The target was a HIT (histidine triad) family protein from a Planctomycetota bacterium. Its site was mainly a loop running from the end of a helix into a strand, with neighbouring loops at the edges.

Target sequence: MRNPDCIFCKIIAGEIPSVQVYGDDRVVAFLDINPIAPGHTLLVPREHHATLPETPPEVLAALMAAARPVAQGLLAATRGEGFNFFQFNGACSGQEVMHLHFHLIPRRARDGVSFQWKQGRYREGEMAALGERIRGAIRCV

Starting minibinder, 66 residues: SNLYSNLSKAQRERALKAGKKYFKENSKLYREEMKSKDPELREMGRANLANLKAAYRTQLRDLGAQ

In silico complex, binder last:
């Protein structure tokens, strides 16, 4: 399944230039042209699915199977000491291209990259109550 | 290794044509960014153009190898 208006579908088809570093029957990986760190790689399914909850389980499995050799290659090539692995779902969460993609970002100590979060808190009883609502919702899916 | 092996000859020809068009159009846009009086936009245009050139050369090699 392809979306002709999707820039990642065009990259996968070779219609938009990219530096692709991995490919199999279901998965492609290519360099992010605006990297957070050298070797910043996007891992994407060939099929067009917007977000993780919309993606078939077998496609998610193929992505995770490919993530291992891609991460190993990235660490070796960049002499990385670790890497970040994350993915956004929806515009509110920072997803800019509505084609499921994981970020792999090689990291080294003192590389100048930082992620900053503002931690919140629960009021009394709110965490347990939310936990029960989440449990119930998962059972209904 | 076999990055574009799934493409037919016709799909490769379409990819080459589309990629060339993309390269020409976006190179023009980035060169205009390089003329901006905003120094951050100039540097962004310079970096974008360099990255586009690298991606295009790599893709041509990978598509041509098949």
């Amino acid at each position: 399944m392809r979306n002709p208006d999707c820039i990642f579908c065009k990259i996968i088809a070779g219609e938009i230039p990219s530096v692709q570093v991995y490919g199999d029957d279901r998965v492609v990986a290519f360099l992010d042209i605006n990297p957070i760190a050298p070797g910043h790689t996007l891992l994407v399914p060939r099929e067009h699915h917007a977000t993780l909850p919309e993606t078939p389980p077998e496609v998610l499995a193929a992505l995770m199977a490919a993530a291992r050799p891609v991460a190993q290659g990235l660490l070796a090539a960049t002499r990385g000491e670790g890497f970040n692995f994350f993915q956004f779902n929806g515009a509110c969460s920072g997803q800019e291209v509505m084609h499921l993609h994981f970020h792999l970002i090689p990291r080294r100590a003192r590389d100048g990259v930082s992620f900053q979060w503002k931690q919140g808190r629960y009021r009394e009883g709110e965490m347990a109550a939310l936990g029960e609502r989440i449990r119930g919702a998962i059972r209904c899916v | 290794s076999n990055l574009y092996s799934n493409l037919s000859k016709a799909q490769r020809e379409r990819a080459l044509k589309a990629g060339k068009k993309y390269f020409k159009e976006n190179s023009k846009l980035y060169r205009e960014e390089m003329k901006s009086k905003d120094p951050e936009l100039r540097e962004m245009g310079r970096a974008n153009l360099a990255n586009l050139k690298a991606a295009y050369r790599t893709q041509l090699r990978d598509l041509g190898a098949q």

All the structures and outcomes here were predicted by a model, and none was measured at the bench.

At the start, binder L3 and Y4, in the N-terminal loop, lay against target Q20, with L3 also reaching target Y22. Binder helix 1 ran A15, A18, G19 and Y22 along target G14 to P17. From helix 2, A55, Y56, T58 and Q59 covered target P17 to V19, while N51 hydrogen-bonded to the backbone of target I33. Each trial mutated the best design so far, which I call the parent.

With A15->I, in helix 1, the binder was expected to bind less tightly. Isoleucine sat against target G14 as alanine had, but binder Y4 stopped packing against target Q20, and the hydrogen bonds from binder G19 and Q59 to the backbones of target E15 and I16 disappeared. Glycine has no side chain, so a helix can approach it closely, and I suspect the bulkier residue propped the two apart.

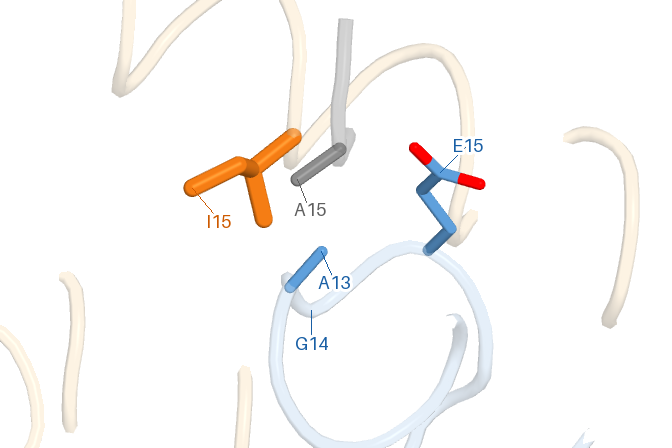
A15->I beside target A13, G14 and E15, with the old side chain in gray, the new one in orange and target residues in blue. These views use one predicted model apiece and draw its polar contacts as dashes; the discussion ignores those that don't recur across predictions.

I'd call L3->Q + N51->I a heavy loser for predicted binding. Binder Q3 kept leucine's contacts with target Q20 and Y22 and added hydrogen bonds to the Q20 backbone and, through its own backbone, to target R46. In helix 2, I51 touched target I33 but could not replace asparagine's hydrogen bond, and binder Q59 lost its bond to target I16. Either mutation could have been responsible, and the added hydrogen bonds did not rescue the pair.

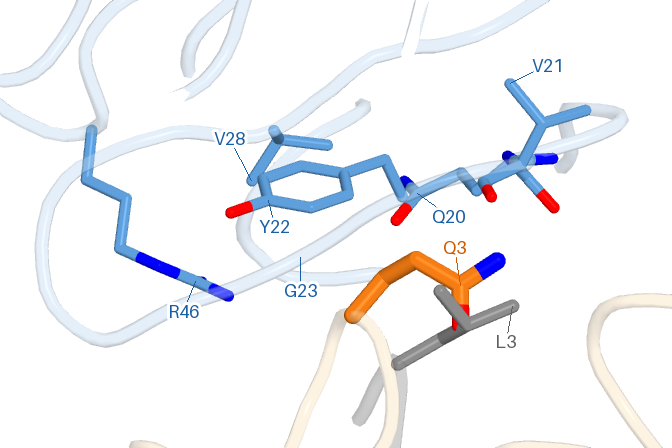
L3->Q with target Q20 to G23, V28 and R46.

When introduced into the parent, A15->E severely impaired modelled binding. Alanine had rested on target G14, but the mutant could not be placed reliably, so there were no new contacts to read. My guess is that a long, negative side chain fitted poorly so close to the target backbone and next to the target's own acidic E15.

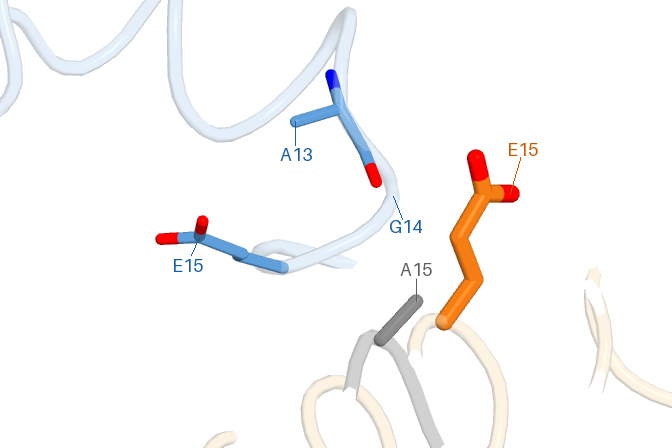
A15->E alongside target A13, G14 and E15.

The next trial evaluated N6->E, and this binder was predicted to bind about as strongly as the parent. In the N-terminal loop, N6 had only grazed target R46, whereas E6 lay against it. Glutamate beside arginine looks attractive, but no salt bridge appeared, and the bond from binder Q59 to target I16 was lost. The parent stayed.

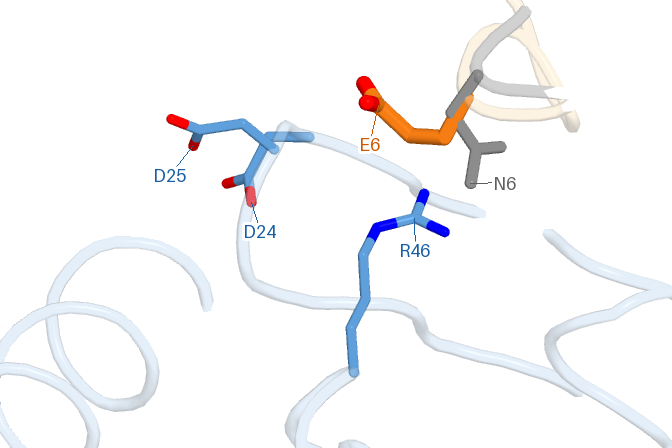
N6->E near target D24, D25 and R46.

For L7->Y + Y22->T, the model expected binding to fall sharply. Binder L7 had hardly reached target A13, while Y7 leaned on it and hydrogen-bonded to target R46 and the I12 backbone. In helix 1, T22 still met target I16 and P17 and added a bond to the E15 backbone. However, binder G19 and Q59 lost their bonds to target E15 and I16. Removing the ring at binder position 22 may have outweighed the gains, though this trial could not separate the mutations.

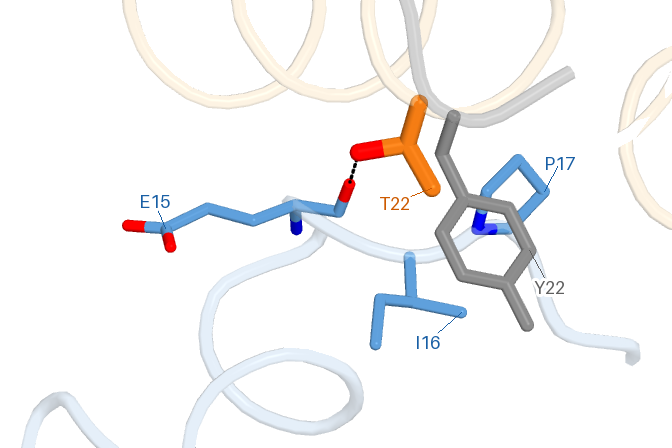
Binder Y22->T with target E15, I16 and P17.

With A55->L, in helix 2, the binder was expected to bind far less tightly. Alanine had fitted against target P17 and S18, and leucine reached V19 as well. Its neighbours paid for that: binder Y56 came off target P17, and binder N51 and Q59 lost their bonds to target I33 and I16. I read this as an overfilled spot displacing the helix.

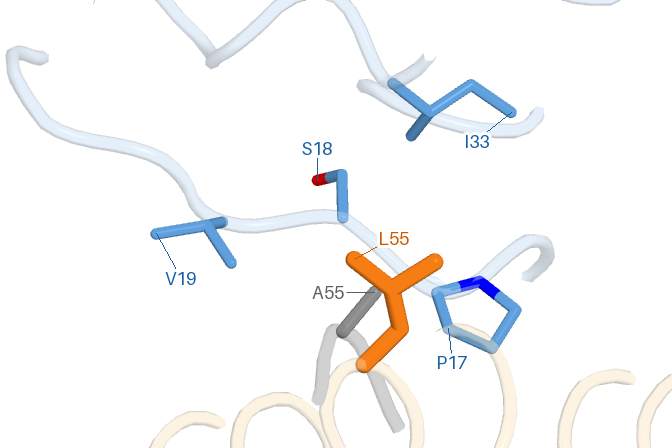
A55->L among target P17, S18, V19 and I33.

I'd call A18->N + A55->Y a loser by a wide margin in the predictions. Binder A18 had contacted target E15, and binder A55 target P17 and S18, but the mutant gave no trustworthy arrangement. Crowding by tyrosine would agree with the leucine result at position 55. Asparagine is also a poorer helix former than alanine, so both may have contributed.

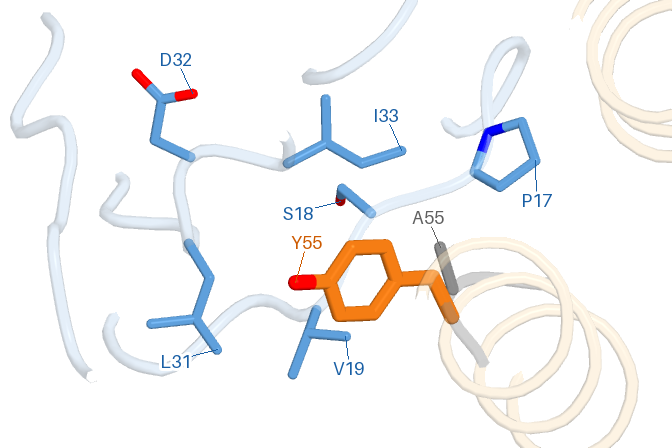
A55->Y with target P17 to V19 and L31 to I33.

Once placed in the parent, A15->T weakened predicted binding. Threonine stayed on target G14, but the losses seen with isoleucine recurred: binder Y4's contact with the surface of target Q20, and the bonds from binder G19 and Q59 to target E15 and I16. Both replacements branch at the beta carbon, which suggests that bulk near the backbone mattered more here than polarity.

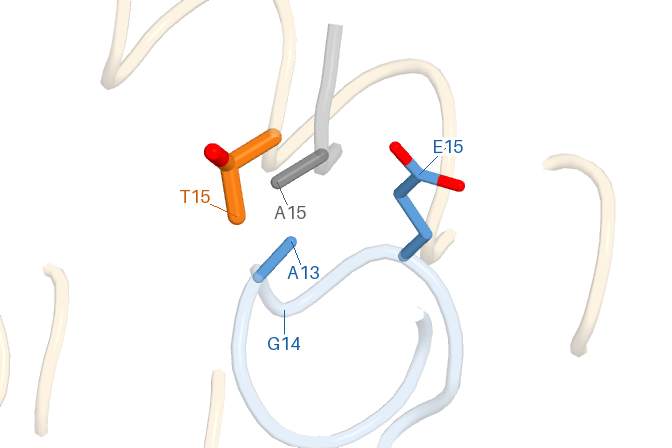
A15->T next to target A13, G14 and E15.

On evaluation, L3->F + Y4->Q gave a binder computed to bind more weakly than the parent. Binder F3 kept target Y22 but traded Q20 for V21. Binder Q4 made no lasting contact, whereas tyrosine had both packed against target Q20 and hydrogen-bonded to it. Binder Q59 also lost its bond to target I16. Losing the tyrosine may have mattered, although that was not tested alone.

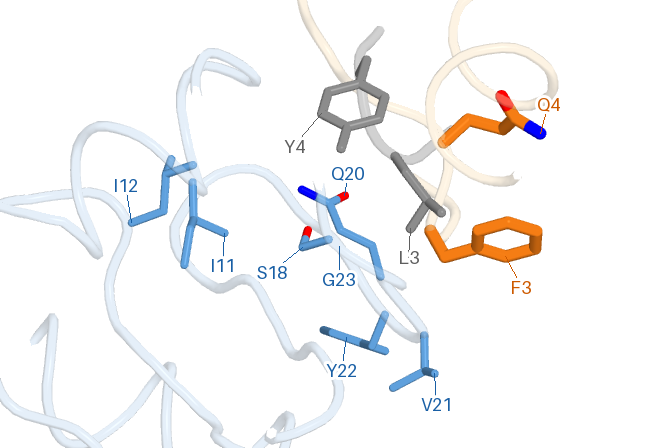
L3->F + Y4->Q with target I11, I12, S18 and Q20 to G23.

For binder Y22->I, the model expected binding to fall. Tyrosine had spanned target I16 and P17, while isoleucine reached only P17, with no losses elsewhere. Being hydrophobic was apparently not enough, and this patch seemed to need the reach and broad face of a ring.

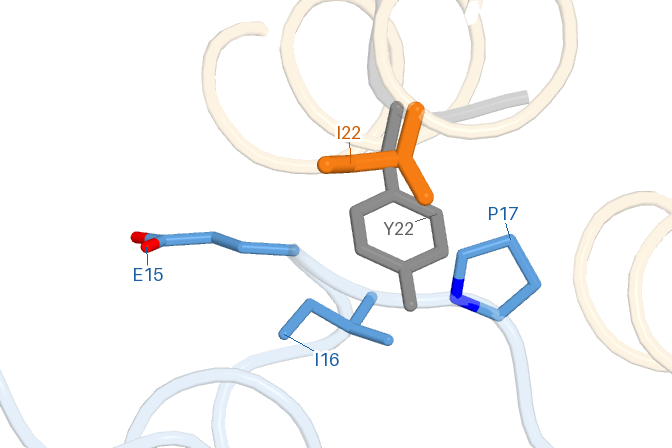
Binder Y22->I beside target E15, I16 and P17.

With L3->F + A18->K, the binder was expected to bind about as tightly as before. Binder F3 covered target V21 in addition to Q20 and Y22. Binder K18 lay on target E15 as alanine had, and binder R14 gained a salt bridge to that glutamate. The richer contacts did not explain the flat outcome, and the parent stayed as it was.

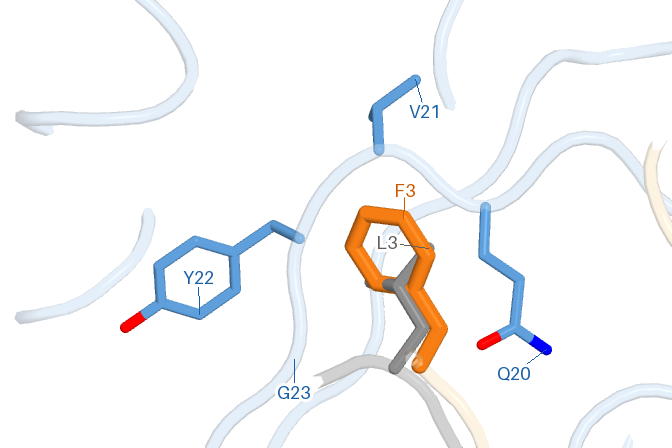
L3->F with target Q20, V21, Y22 and G23.

I'd call binder Y22->R a big loser for predicted binding. Tyrosine had lain across target I16 and P17, but with arginine the model found no dependable placement for the binder. Arginine has plenty of reach, so the likelier problem was a flexible, charged side chain over a nonpolar patch. That fitted the threonine and isoleucine variants, which also lacked an aromatic ring.

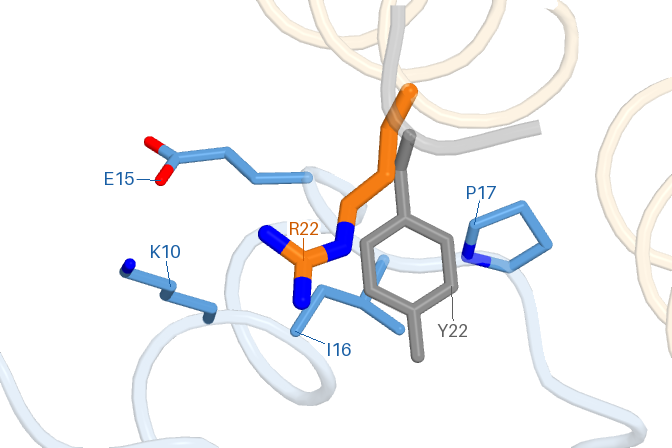
Binder Y22->R with target K10, E15, I16 and P17.

When introduced into helix 2, Q59->T improved predicted binding. Glutamine had hydrogen-bonded to the backbones of target G14 and I16. Threonine bonded to the backbone of target S18 instead and stayed against P17, while binder A15 gained contact with target E15. The I16 bond had vanished in many earlier trials, so it may have been fragile, and a shorter side chain has less freedom to give up on binding. This design became the parent.

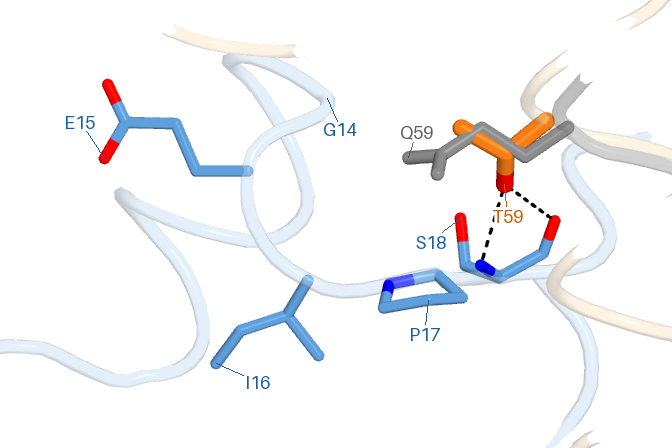
Q59->T along target G14 to S18.

Y4->H + N6->L was evaluated next, and this binder was predicted to bind far more weakly than the parent. In that parent, binder Y4 lay against target A13, G14 and Q20 and hydrogen-bonded to Q20, while binder N6 bonded to target R46. Histidine only brushed target I11, I12, G14 and Q20. Leucine touched target D25 and R46, putting a nonpolar side chain against charged ones. Both mutations removed a hydrogen bond from the same loop, so either or both could have loosened it.

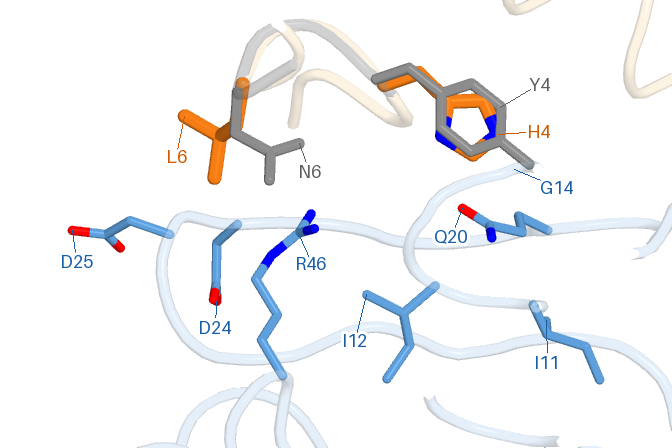
Y4->H + N6->L with target I11, I12, G14, Q20, D24, D25 and R46.

For L3->F + G19->T, the model expected binding to rise. Binder F3 kept target Q20 and Y22 and extended onto V21. In helix 1, T19 preserved glycine's backbone hydrogen bond with target E15 and also rested against that residue. Binder L52 came into contact with target P17, while binder A15 lost target E15. The ring may have covered the target strand better, and threonine may have filled space that glycine left empty, but neither was tested alone. Both were carried forward with T59 in the new parent.

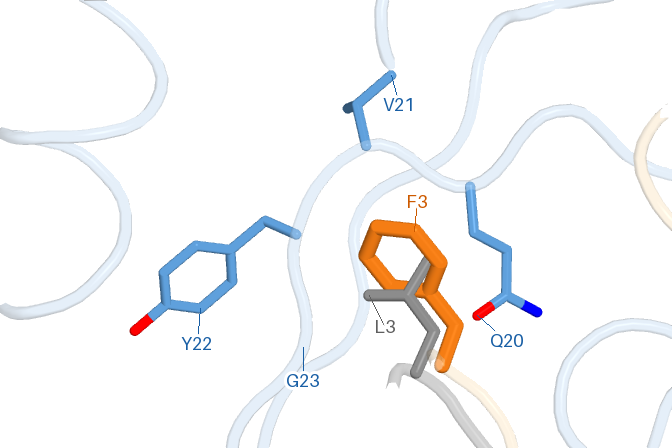
L3->F beside target Q20 to G23.

With N2->H, the binder was expected to bind about as tightly as the parent. Neither asparagine nor histidine held a consistent contact with the target from this spot near the N terminus, which probably explains why the swap mattered so little. The mutation was not kept.

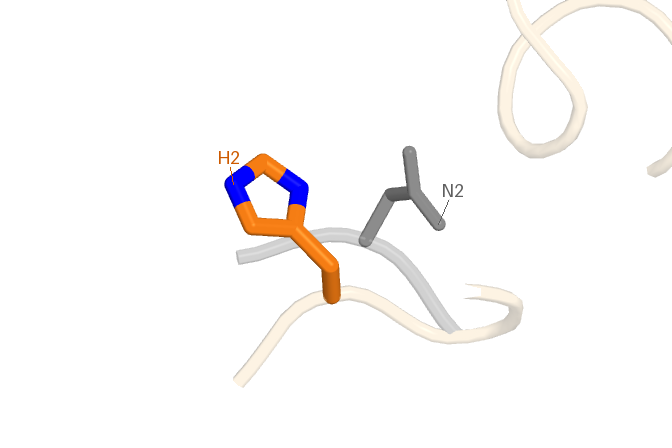
N2->H, with no target residue near enough to be drawn.

I'd call T19->D + N48->D a severe loser for modelled binding. Binder T19 had lain on target E15 and shared a backbone hydrogen bond with it, while N48, in helix 2, had only skimmed target N34. The mutant could not be positioned with any certainty. Aspartate at position 19 may have been repelled by target E15, and aspartate is also a weak helix former, so I could not pin the result on one mutation.

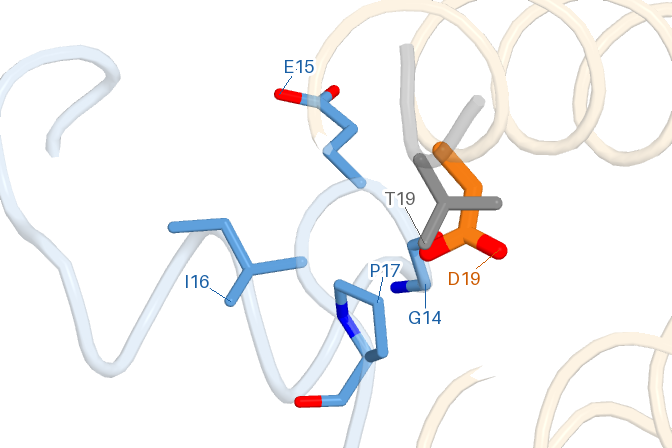
T19->D with target G14, E15, I16 and P17.

The best design overall carried L3->F + G19->T + Q59->T. It was predicted to bind far better than the start, and the model was confident in its interface.

Final sequence: SNFYSNLSKAQRERALKATKKYFKENSKLYREEMKSKDPELREMGRANLANLKAAYRTTLRDLGAQ

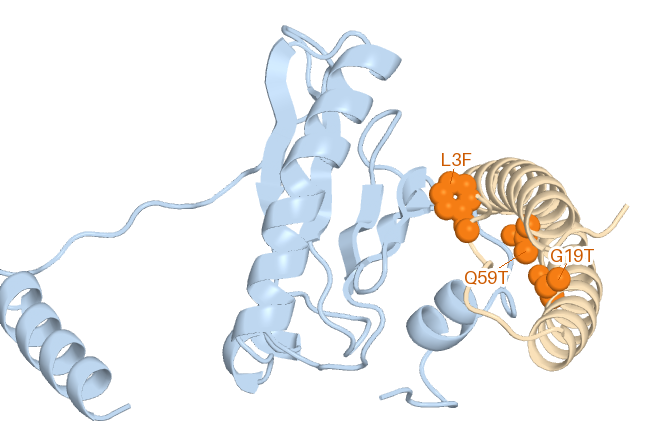
The whole final complex, with the target in pale blue, the binder in pale orange and the side chains that differ from the start as orange spheres.

For this target, the predictions favored two helices fitted closely around the target loop from G14 to V19. Target P17 was the centre, met by binder Y22, L52, A55, Y56 and T59, with binder T58 on target V19 alongside. Binder position 22 did best with an aromatic ring across target I16 and P17, positions 15 and 55 with a side chain as small as alanine, and position 59 with a short hydrogen-bonding threonine reaching the target S18 backbone.

At the edges, where the evidence came only from paired mutations, the predictions favored binder F3 along target Q20 to Y22, binder Y4 bonded to target Q20, binder T19 against target E15 and binder N51 bonded to the target I33 backbone. They disfavored extra bulk at binder positions 15 and 55, loss of the rings at 4 or 22, and acidic side chains facing target E15. New contacts at a mutated residue were a poor guide by themselves, since several designs gained them while losing hydrogen bonds to the target backbone and were predicted to bind far more weakly.